Designing a minibinder for tRNA-guanine transglycosylase

How does a small helical protein grip a surface where greasy side chains lie among charged ones? This site on the tRNA-guanine transglycosylase of Limosilactobacillus mixes phenylalanine, proline, leucine and methionine with aspartate, glutamate and arginine. Covering nonpolar groups is generally favorable, while taking water away from their charged neighbors carries a cost. Every structure and binding outcome here comes from computation, and none has been measured.

The target sequence is: MSKKLTFQIKQQYRNMRVGTVTVNGRQLTTPAIVQTGSALTILTPTELKACGVQAIKQDAIDYWCDSQSGDLHDLLGWPGILVTSSGAERAYQWAKPRGRKQDGVSFHDPNSGQLKFYTPEAALTMQKELGTDISQGFARDDDYFAPVDDLNVAAEQTAGWLTAQPALAGDLAPVVGGGLKRVRQASQAAVPATVTGYSILGVGPDVPTAEQVRLLSELIDMLEPAKLRYLPTTGDFHQLVAMLLGGVDMIDSDLAGREAAMGNALVGLERLHLDRERFADDGHPLAERCSCPTCRAGVSRATIHHFLITGQPVGERYLLLHNLFAVNQLVAHVRSMIARKQVSDDLRKFAEQHDQ

The starting binder, two helices joined by a loop, is: NLEELKKQIAAAYKDIQAKAAQLKKETKALKAYLRKHGFSNDPDLKAQREEHRGKVQAAKDLLRKAYVKYMILIEKYEKALS

The two are predicted to dock like this:
Amino acid sequence: MSKKLTFQIKQQYRNMRVGTVTVNGRQLTTPAIVQTGSALTILTPTELKACGVQAIKQDAIDYWCDSQSGDLHDLLGWPGILVTSSGAERAYQWAKPRGRKQDGVSFHDPNSGQLKFYTPEAALTMQKELGTDISQGFARDDDYFAPVDDLNVAAEQTAGWLTAQPALAGDLAPVVGGGLKRVRQASQAAVPATVTGYSILGVGPDVPTAEQVRLLSELIDMLEPAKLRYLPTTGDFHQLVAMLLGGVDMIDSDLAGREAAMGNALVGLERLHLDRERFADDGHPLAERCSCPTCRAGVSRATIHHFLITGQPVGERYLLLHNLFAVNQLVAHVRSMIARKQVSDDLRKFAEQHDQ
Amino acid sequence: NLEELKKQIAAAYKDIQAKAAQLKKETKALKAYLRKHGFSNDPDLKAQREEHRGKVQAAKDLLRKAYVKYMILIEKYEKALS
Repeated sequence: MSKKLTFQIKQQYRNMRVGTVTVNGRQLTTPAIVQTGSALTILTPTELKACGVQAIKQDAIDYWCDSQSGDLHDLLGWPGILVTSSGAERAYQWAKPRGRKQDGVSFHDPNSGQLKFYTPEAALTMQKELGTDISQGFARDDDYFAPVDDLNVAAEQTAGWLTAQPALAGDLAPVVGGGLKRVRQASQAAVPATVTGYSILGVGPDVPTAEQVRLLSELIDMLEPAKLRYLPTTGDFHQLVAMLLGGVDMIDSDLAGREAAMGNALVGLERLHLDRERFADDGHPLAERCSCPTCRAGVSRATIHHFLITGQPVGERYLLLHNLFAVNQLVAHVRSMIARKQVSDDLRKFAEQHDQ
Repeated sequence: NLEELKKQIAAAYKDIQAKAAQLKKETKALKAYLRKHGFSNDPDLKAQREEHRGKVQAAKDLLRKAYVKYMILIEKYEKALS
């Protein structure tokens, strides 16, 4: 045991929990976003922290394919929690059926064209070499909607790896099986008792929110209640809120960046479409009493509108800073709501809606 | 009956894959449009931007319908296992 990772639940309300993850002298308060997407390529670590980012995502397969190692906290200048994925999902997507072996997966690296063989041990070793705070176990996984027999085979092979070598589970053990209760039950039953929590795998961003809610509720009934629940799935604003209210402790999100790329500002549970002409002369900040870096700098809706219509990238950057702050403030509000044993009606209704 | 349901689920999965691929295609087209033209106020470009947004939404709606069909079949399959 090379590190001490703890997850402590502080408050509970229904399926929701407020907790603390502590590892390597770093801390995050849950429920929390694991930041992914364009924010990690556009914003500095200082800007990420100023917007309330506690944890960032990196994929081990990217570094493994390039034979790159070294501490990512140092390389990226990131002082917060580092979460790594094994890269198994992408490896299996690249593989042909013949490349799916008992001990791992063969594929042609999409960048170099080289034939490579990736294993549960190699993925875990790579995550350790990168200096990850929270590692994830390698799984053979399929699309949520894959044929029943394929989901069974993937779950059985994953369970076999964990049964034979429990250490391969990582900090957050994979749970696979699409929407099939029996397969999810079998998958979680193979998880070693020593793990900190579960990675709920196989849930792509194209899985409807209502189905994600159903699955999460079903999994909570079978998973150990003291363990961390991680959903490594990005989605729209409604999906993010639905999963937070559904009881995830960690969830991936690229929402702030996706909305900024579309010219949108998130204000409460609504969008301002800043490319619309009504903002051309609007001297107000993006949101009233907003403490985001954009609003504190005195940048107006009209200024952002101008940058968008003239094609200046700084417009998207101002929206990204605002949106990232706004999303993390929403998550902090959810933590406060859990602590007070409340669910606001507007959040509950928003979680049930479809994004237009 | 279980084997027939498995075949129907596999067919519904292929439909989901097709609808998801179309959504990916339309999303990529909108992204490429925005990279090239941004949010220009030119009336023709603005109309093209709204057309791209409409195609993305239509693809989302078709994918949602394919999910509903798949979910009905999964429910039947799970019930048959009970």

Each design makes replacements in the template, meaning the best binder so far.

Design 1. Problem: Leu30, in the binder's first helix, rests against target Met262, and Arg49, in the second, forms a salt bridge with target Asp275. What do Leu30Glu and Arg49Tyr do together? Solution: They are expected to reduce affinity greatly, and the template stays. The binder can no longer be placed reliably. Putting a charge at a nonpolar contact and removing a charge pair could each be costly, but their effects cannot be separated.

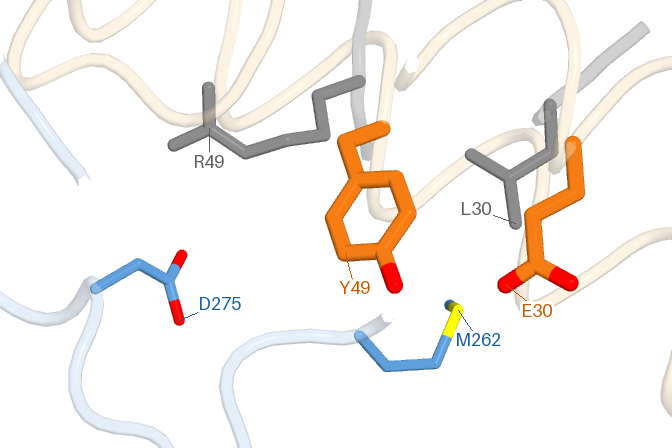
Leu30Glu and Arg49Tyr near target Met262 and Asp275, with old side chains gray, new ones orange and target residues blue. The close-ups each come from a single predicted structure, whose polar contacts are dashed; the text counts only contacts that most of the models share.

Design 2. Problem: Tyr70, in the binder's second helix, lies against target Phe145. What follows from Tyr70Val? Solution: Affinity is expected to fall, so tyrosine stays. Valine makes no lasting target contact. Binder Gln17 and Ala20 gain contacts, but binder Tyr13 loses target Asp143, Ala146 and Pro147. The large ring probably helps seat this whole target loop.

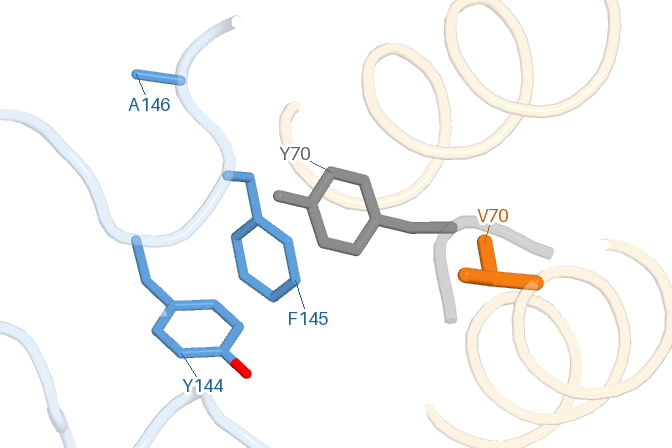
Tyr70Val beside target Tyr144, Phe145 and Ala146.

Design 3. Problem: Tyr13, in the binder's first helix, covers target Asp143, Phe145, Ala146 and Pro147, while Tyr77, in the second, meets target Val148. How do Tyr13Pro and Tyr77Gly fare? Solution: The pair is expected to reduce affinity and is dropped. No dependable arrangement of the complex emerges. Both replacements remove a ring and tend to destabilize helices, so either could be responsible.

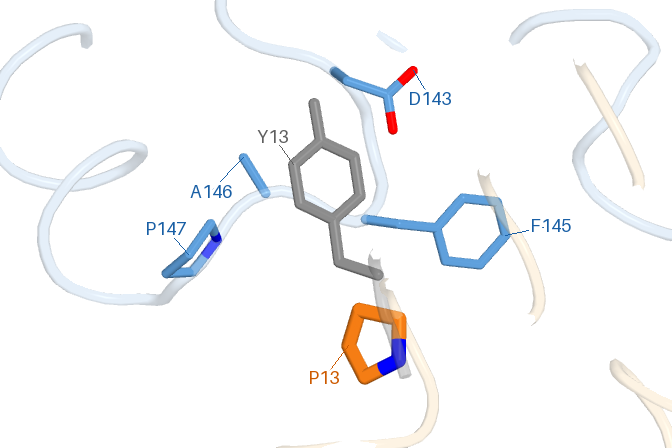
Tyr13Pro with target Asp143, Phe145, Ala146 and Pro147.

Design 4. Problem: Phe39, in the binder's connecting loop, nestles among target Met262, Gly263, Asp275 and Leu308, and its terminal Ser82 grazes target Arg182. What comes of Phe39Tyr with Ser82Ala? Solution: A large reduction in affinity is expected, and neither is kept. The binder's position becomes uncertain. A hydroxyl added in snug surroundings is the likelier cause, though it is not tested alone.

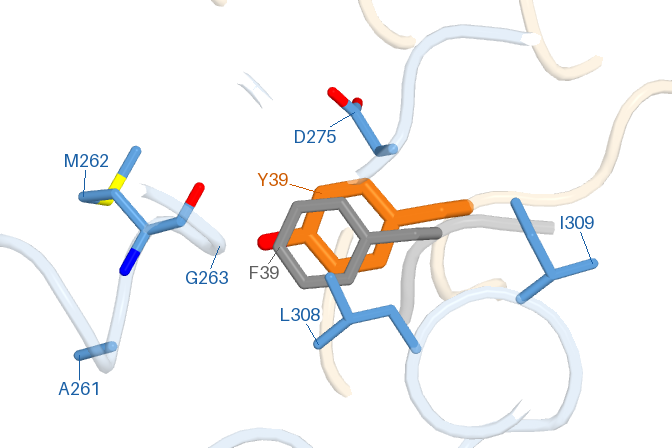
Phe39Tyr among target Met262, Gly263, Asp275 and Leu308.

Design 5. Problem: Ala10, in the binder's first helix, only brushes target Pro147. What does Ala10Arg do? Solution: It is expected to enhance affinity and enters the template. Arginine lies against the proline, binder Lys6 settles against target Asp149, and binder Tyr70 gains a hydrogen bond to the backbone of target Ala146. Arginine's long hydrocarbon stem probably covers surface that alanine cannot reach.

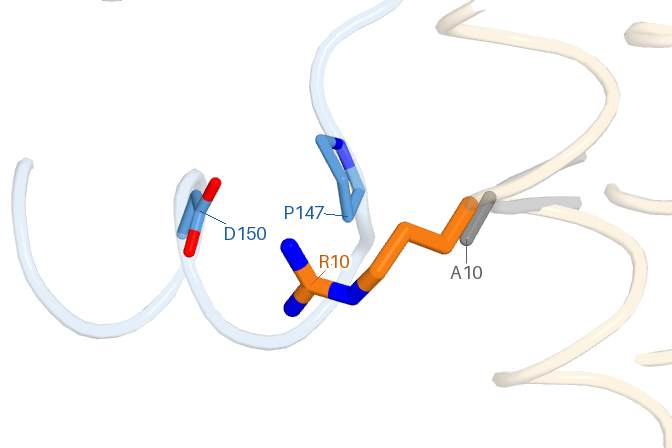
Ala10Arg near target Pro147 and Asp150.

Design 6. Problem: Tyr67, in the binder's second helix, contacts target Phe145 and Pro208. Which way does Tyr67Gln move the prediction? Solution: Enhanced affinity is expected, and glutamine is carried forward. It still touches Phe145 and hydrogen bonds to the backbone of target Asp206. Binder Arg64 gains a salt bridge with target Asp355, while binder Tyr70 leans on target Ala146 and loses a hydrogen bond to the Phe145 backbone. A slim, flexible amide may suit this partly polar spot better than a ring.

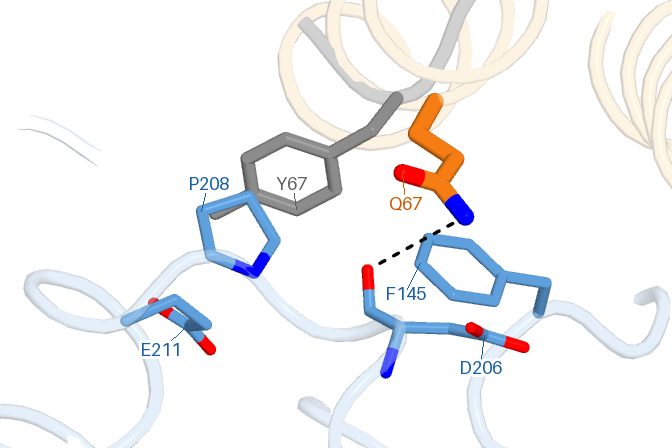
Tyr67Gln with target Phe145, Asp206, Pro208 and Glu211.

Design 7. Problem: Asn1, at the binder's tip, has no persistent contact with the target. Does Asn1Gly matter? Solution: Expected affinity is about the same, and the template stands. Glycine makes no lasting contact either, as suits a terminus away from the interface.

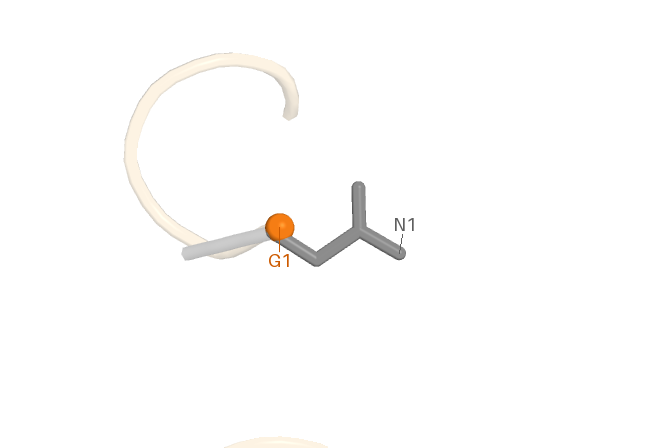
Asn1Gly, with no target residue near enough to draw.

Design 8. Problem: Glu78, late in the binder's second helix, lies along target Leu180. What is the effect of Glu78Val? Solution: This replacement is expected to reduce affinity and is set aside. Valine scarcely reaches the leucine, and although binder Gln67 gains packing against target Asp206, binder Arg64 loses target Asp355. A short, branched side chain seems to fit poorly here despite being nonpolar.

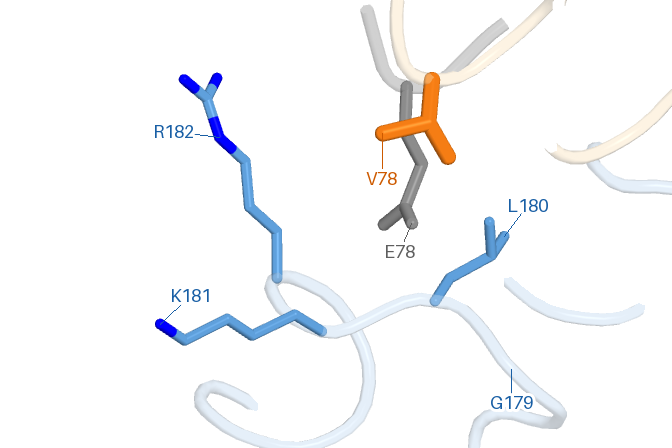
Glu78Val beside target Leu180, Lys181 and Arg182.

Design 9. Problem: Asn41, in the binder's loop, touches target Ile309. How does Asn41Val compare? Solution: Little change in affinity is expected, so asparagine remains. Valine touches the same isoleucine, suggesting that either small side chain can supply this contact.

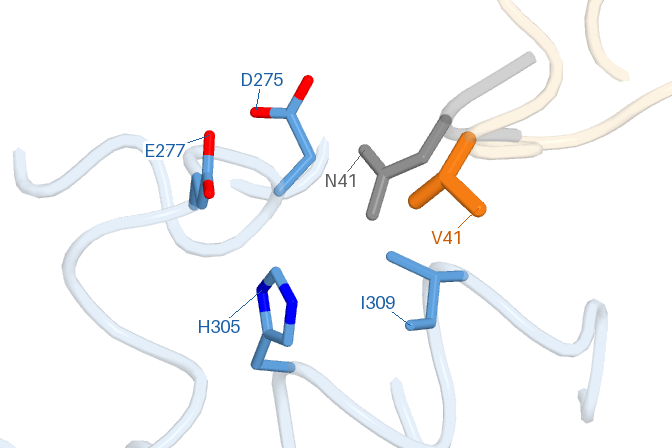
Asn41Val near target Glu277, His305 and Ile309.

Design 10. Problem: Leu81, ending the binder's second helix, skims target Arg182. What happens with Leu81Tyr? Solution: Predicted affinity holds level, and leucine stays. Tyrosine rests against the arginine, which also gains a salt bridge with binder Glu78. The added contacts bring no evident benefit, perhaps because water competes for them at the interface's edge.

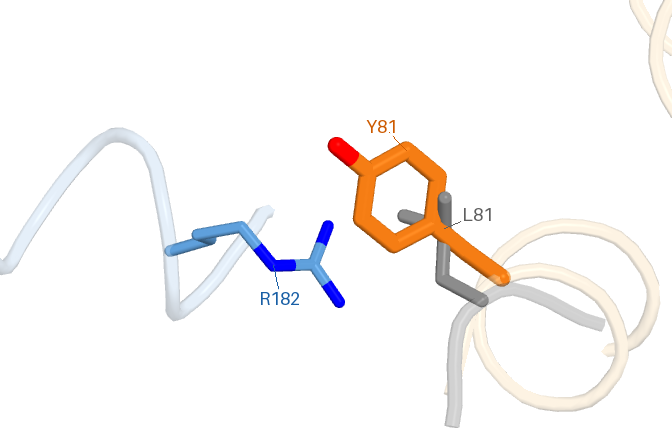
Leu81Tyr beside target Arg182.

Design 11. Problem: Leu34, in the binder's first helix, meets target Met262, and Met71, in the second, meets target Pro208 and Glu211. What do Leu34Arg and Met71Leu yield? Solution: Together they are expected to enhance affinity, and both join the template. Arg34 keeps the methionine contact and Leu71 touches target Phe145 and Glu211, though binder Arg10 loses a salt bridge with target Asp150. Leucine may fit the phenylalanine better, and arginine may suit the generally acidic site, but neither can be credited alone.

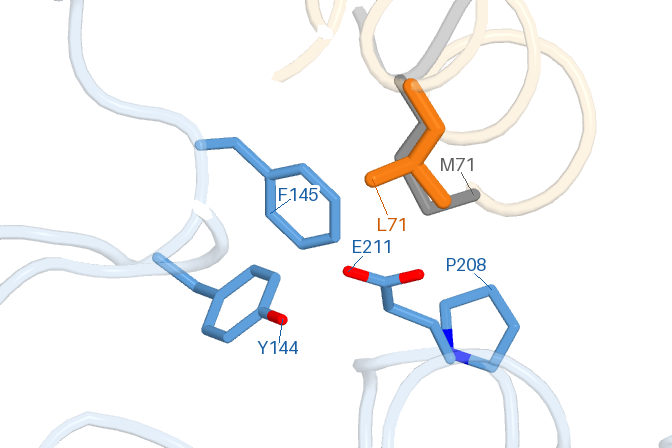
Met71Leu with target Tyr144, Phe145, Pro208 and Glu211.

Design 12. Problem: Gln22, in the binder's first helix, has no regular partner on the target. What should Gln22Val do? Solution: Affinity is expected to stay much as it is, and the template is unchanged. Valine finds no partner either, presumably because the position is too far from the target.

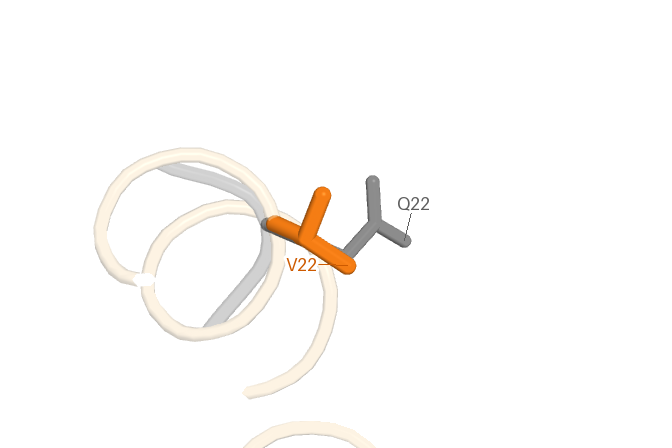
Gln22Val, with no target residue within drawing range.

Design 13. Problem: Lys46, in the binder's second helix, makes no stable target contact. Does Lys46Arg change the picture? Solution: No appreciable shift in affinity is expected, so lysine is retained. Arginine just grazes target Asp275, and with the charge unchanged, that is probably too little to count.

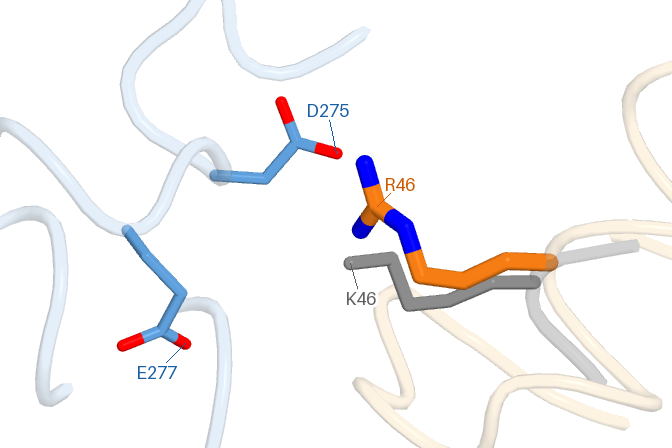
Lys46Arg near target Asp275 and Glu277.

Design 14. Problem: Ser40, in the binder's loop, lacks a steady partner, while binder Glu78 now both touches target Leu180 and hydrogen bonds to the backbone of target Lys181. What results from Ser40Met with Glu78Met? Solution: Reduced affinity is expected, and both are discarded. Met40 brushes target Ile309, Met78 keeps the leucine contact without the hydrogen bond, and binder Asn41 loses its hydrogen bond to target Glu277. The blame cannot be divided, but alongside Glu78Val this suggests that position 78 benefits from both reach and a polar tip.

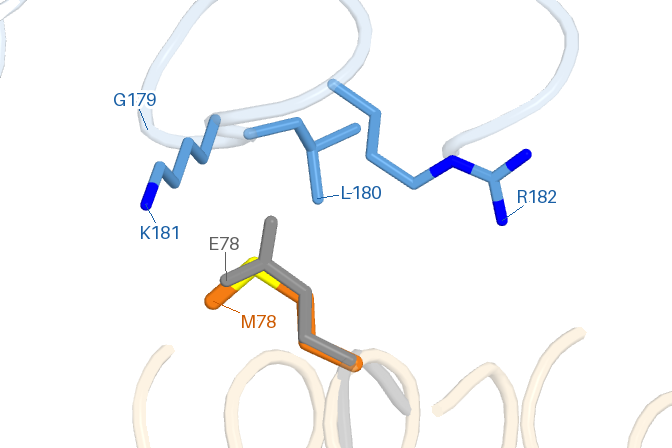
Glu78Met beside target Leu180, Lys181 and Arg182.

Design 15. Problem: Leu71, in the binder's second helix, sits against target Phe145 and Glu211. Where does Leu71His lead? Solution: It is expected to reduce affinity sharply, so leucine stays. Histidine keeps both contacts, adds target Pro208 and Tyr144, and hydrogen bonds to the latter. Meanwhile binder Arg64 and Tyr70 lose their packing against target Asp355 and Ala146, respectively. Burying a rigid polar ring probably costs more than its extra contacts return.

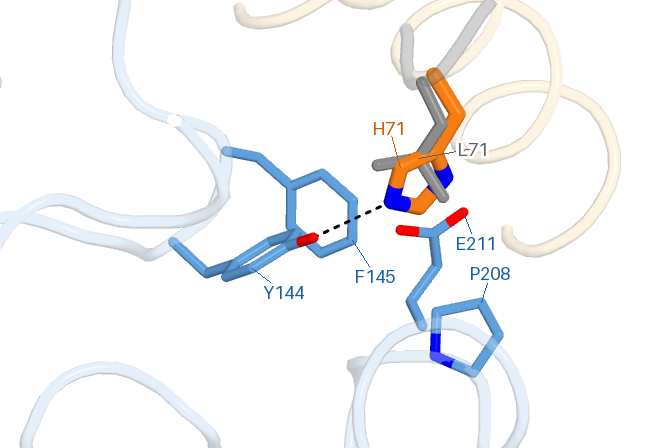
Leu71His with target Tyr144, Phe145, Pro208 and Glu211.

Design 16. Problem: Arg64, in the binder's second helix, touches target Pro208 and forms a salt bridge with target Asp355. What is the result of Arg64Asn? Solution: Affinity is expected to be essentially unchanged, and the template keeps arginine. Asparagine holds neither contact. The bridge, near the end of the target chain, thus appears dispensable and is unlikely to explain designs 6 and 8.

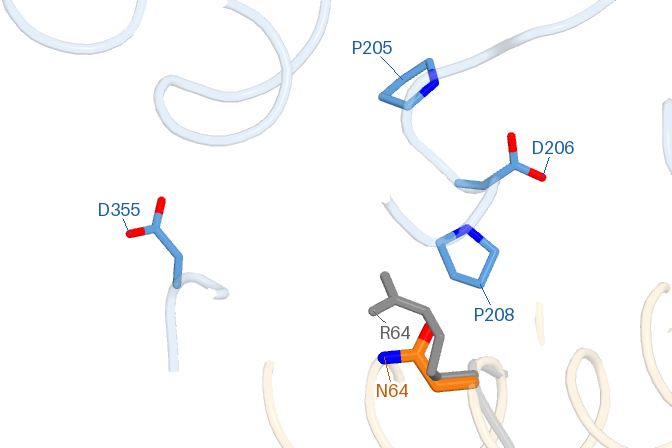
Arg64Asn near target Asp206, Pro208 and Asp355.

Design 17. Problem: Leu81, at the end of the binder's second helix, rests on target Arg182 in the current template. How does Leu81Ala fare? Solution: The expected affinity is similar, and the template stands. Alanine hardly reaches the arginine. Since alanine and tyrosine each match leucine, this side chain probably contributes little.

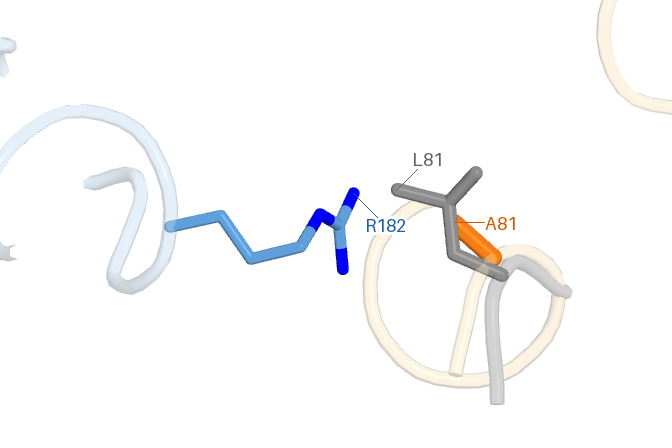
Leu81Ala beside target Arg182.

The best binder overall is design 11, which carries Ala10Arg, Leu34Arg, Tyr67Gln and Met71Leu. Together these are expected to enhance affinity greatly over the start, and the interface is predicted with confidence.

Its sequence is: NLEELKKQIRAAYKDIQAKAAQLKKETKALKAYRRKHGFSNDPDLKAQREEHRGKVQAAKDLLRKAQVKYLILIEKYEKALS

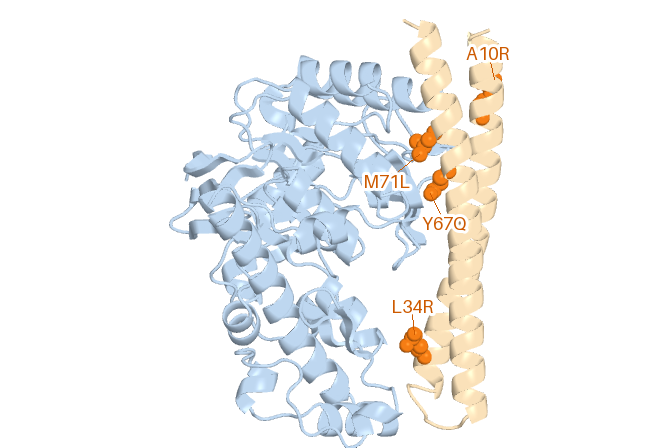
The final complex, with the target pale blue, the binder pale orange and side chains that differ from the start as orange spheres.

What, then, does this target want? The predictions favor close packing around target Phe145 and its loop, supplied by binder Tyr13, Ile16, Gln67, Tyr70 and Leu71, with Arg10 reaching target Pro147. On the binder, they prefer a long side chain at 10, an amide that can bond to the target backbone at 67, an aromatic ring at 70 and a nonpolar chain at 71. Beside target Leu180 and Lys181, they favor the length and polar tip of glutamate at 78.

At the patch around target Met262 and Asp275, the favored binder presents Arg34, Phe39 and Arg49, combining nonpolar packing with a salt bridge, although the evidence there comes only from paired replacements. Binder positions 1, 22, 41, 46, 64 and 81 tolerate the alternatives tried. The predictions argue against valine at 70 or 78 and histidine at 71 and, less directly, against helix breakers at 13 and 77, an added hydroxyl at 39, and an acid at 30 combined with loss of the positive charge at 49.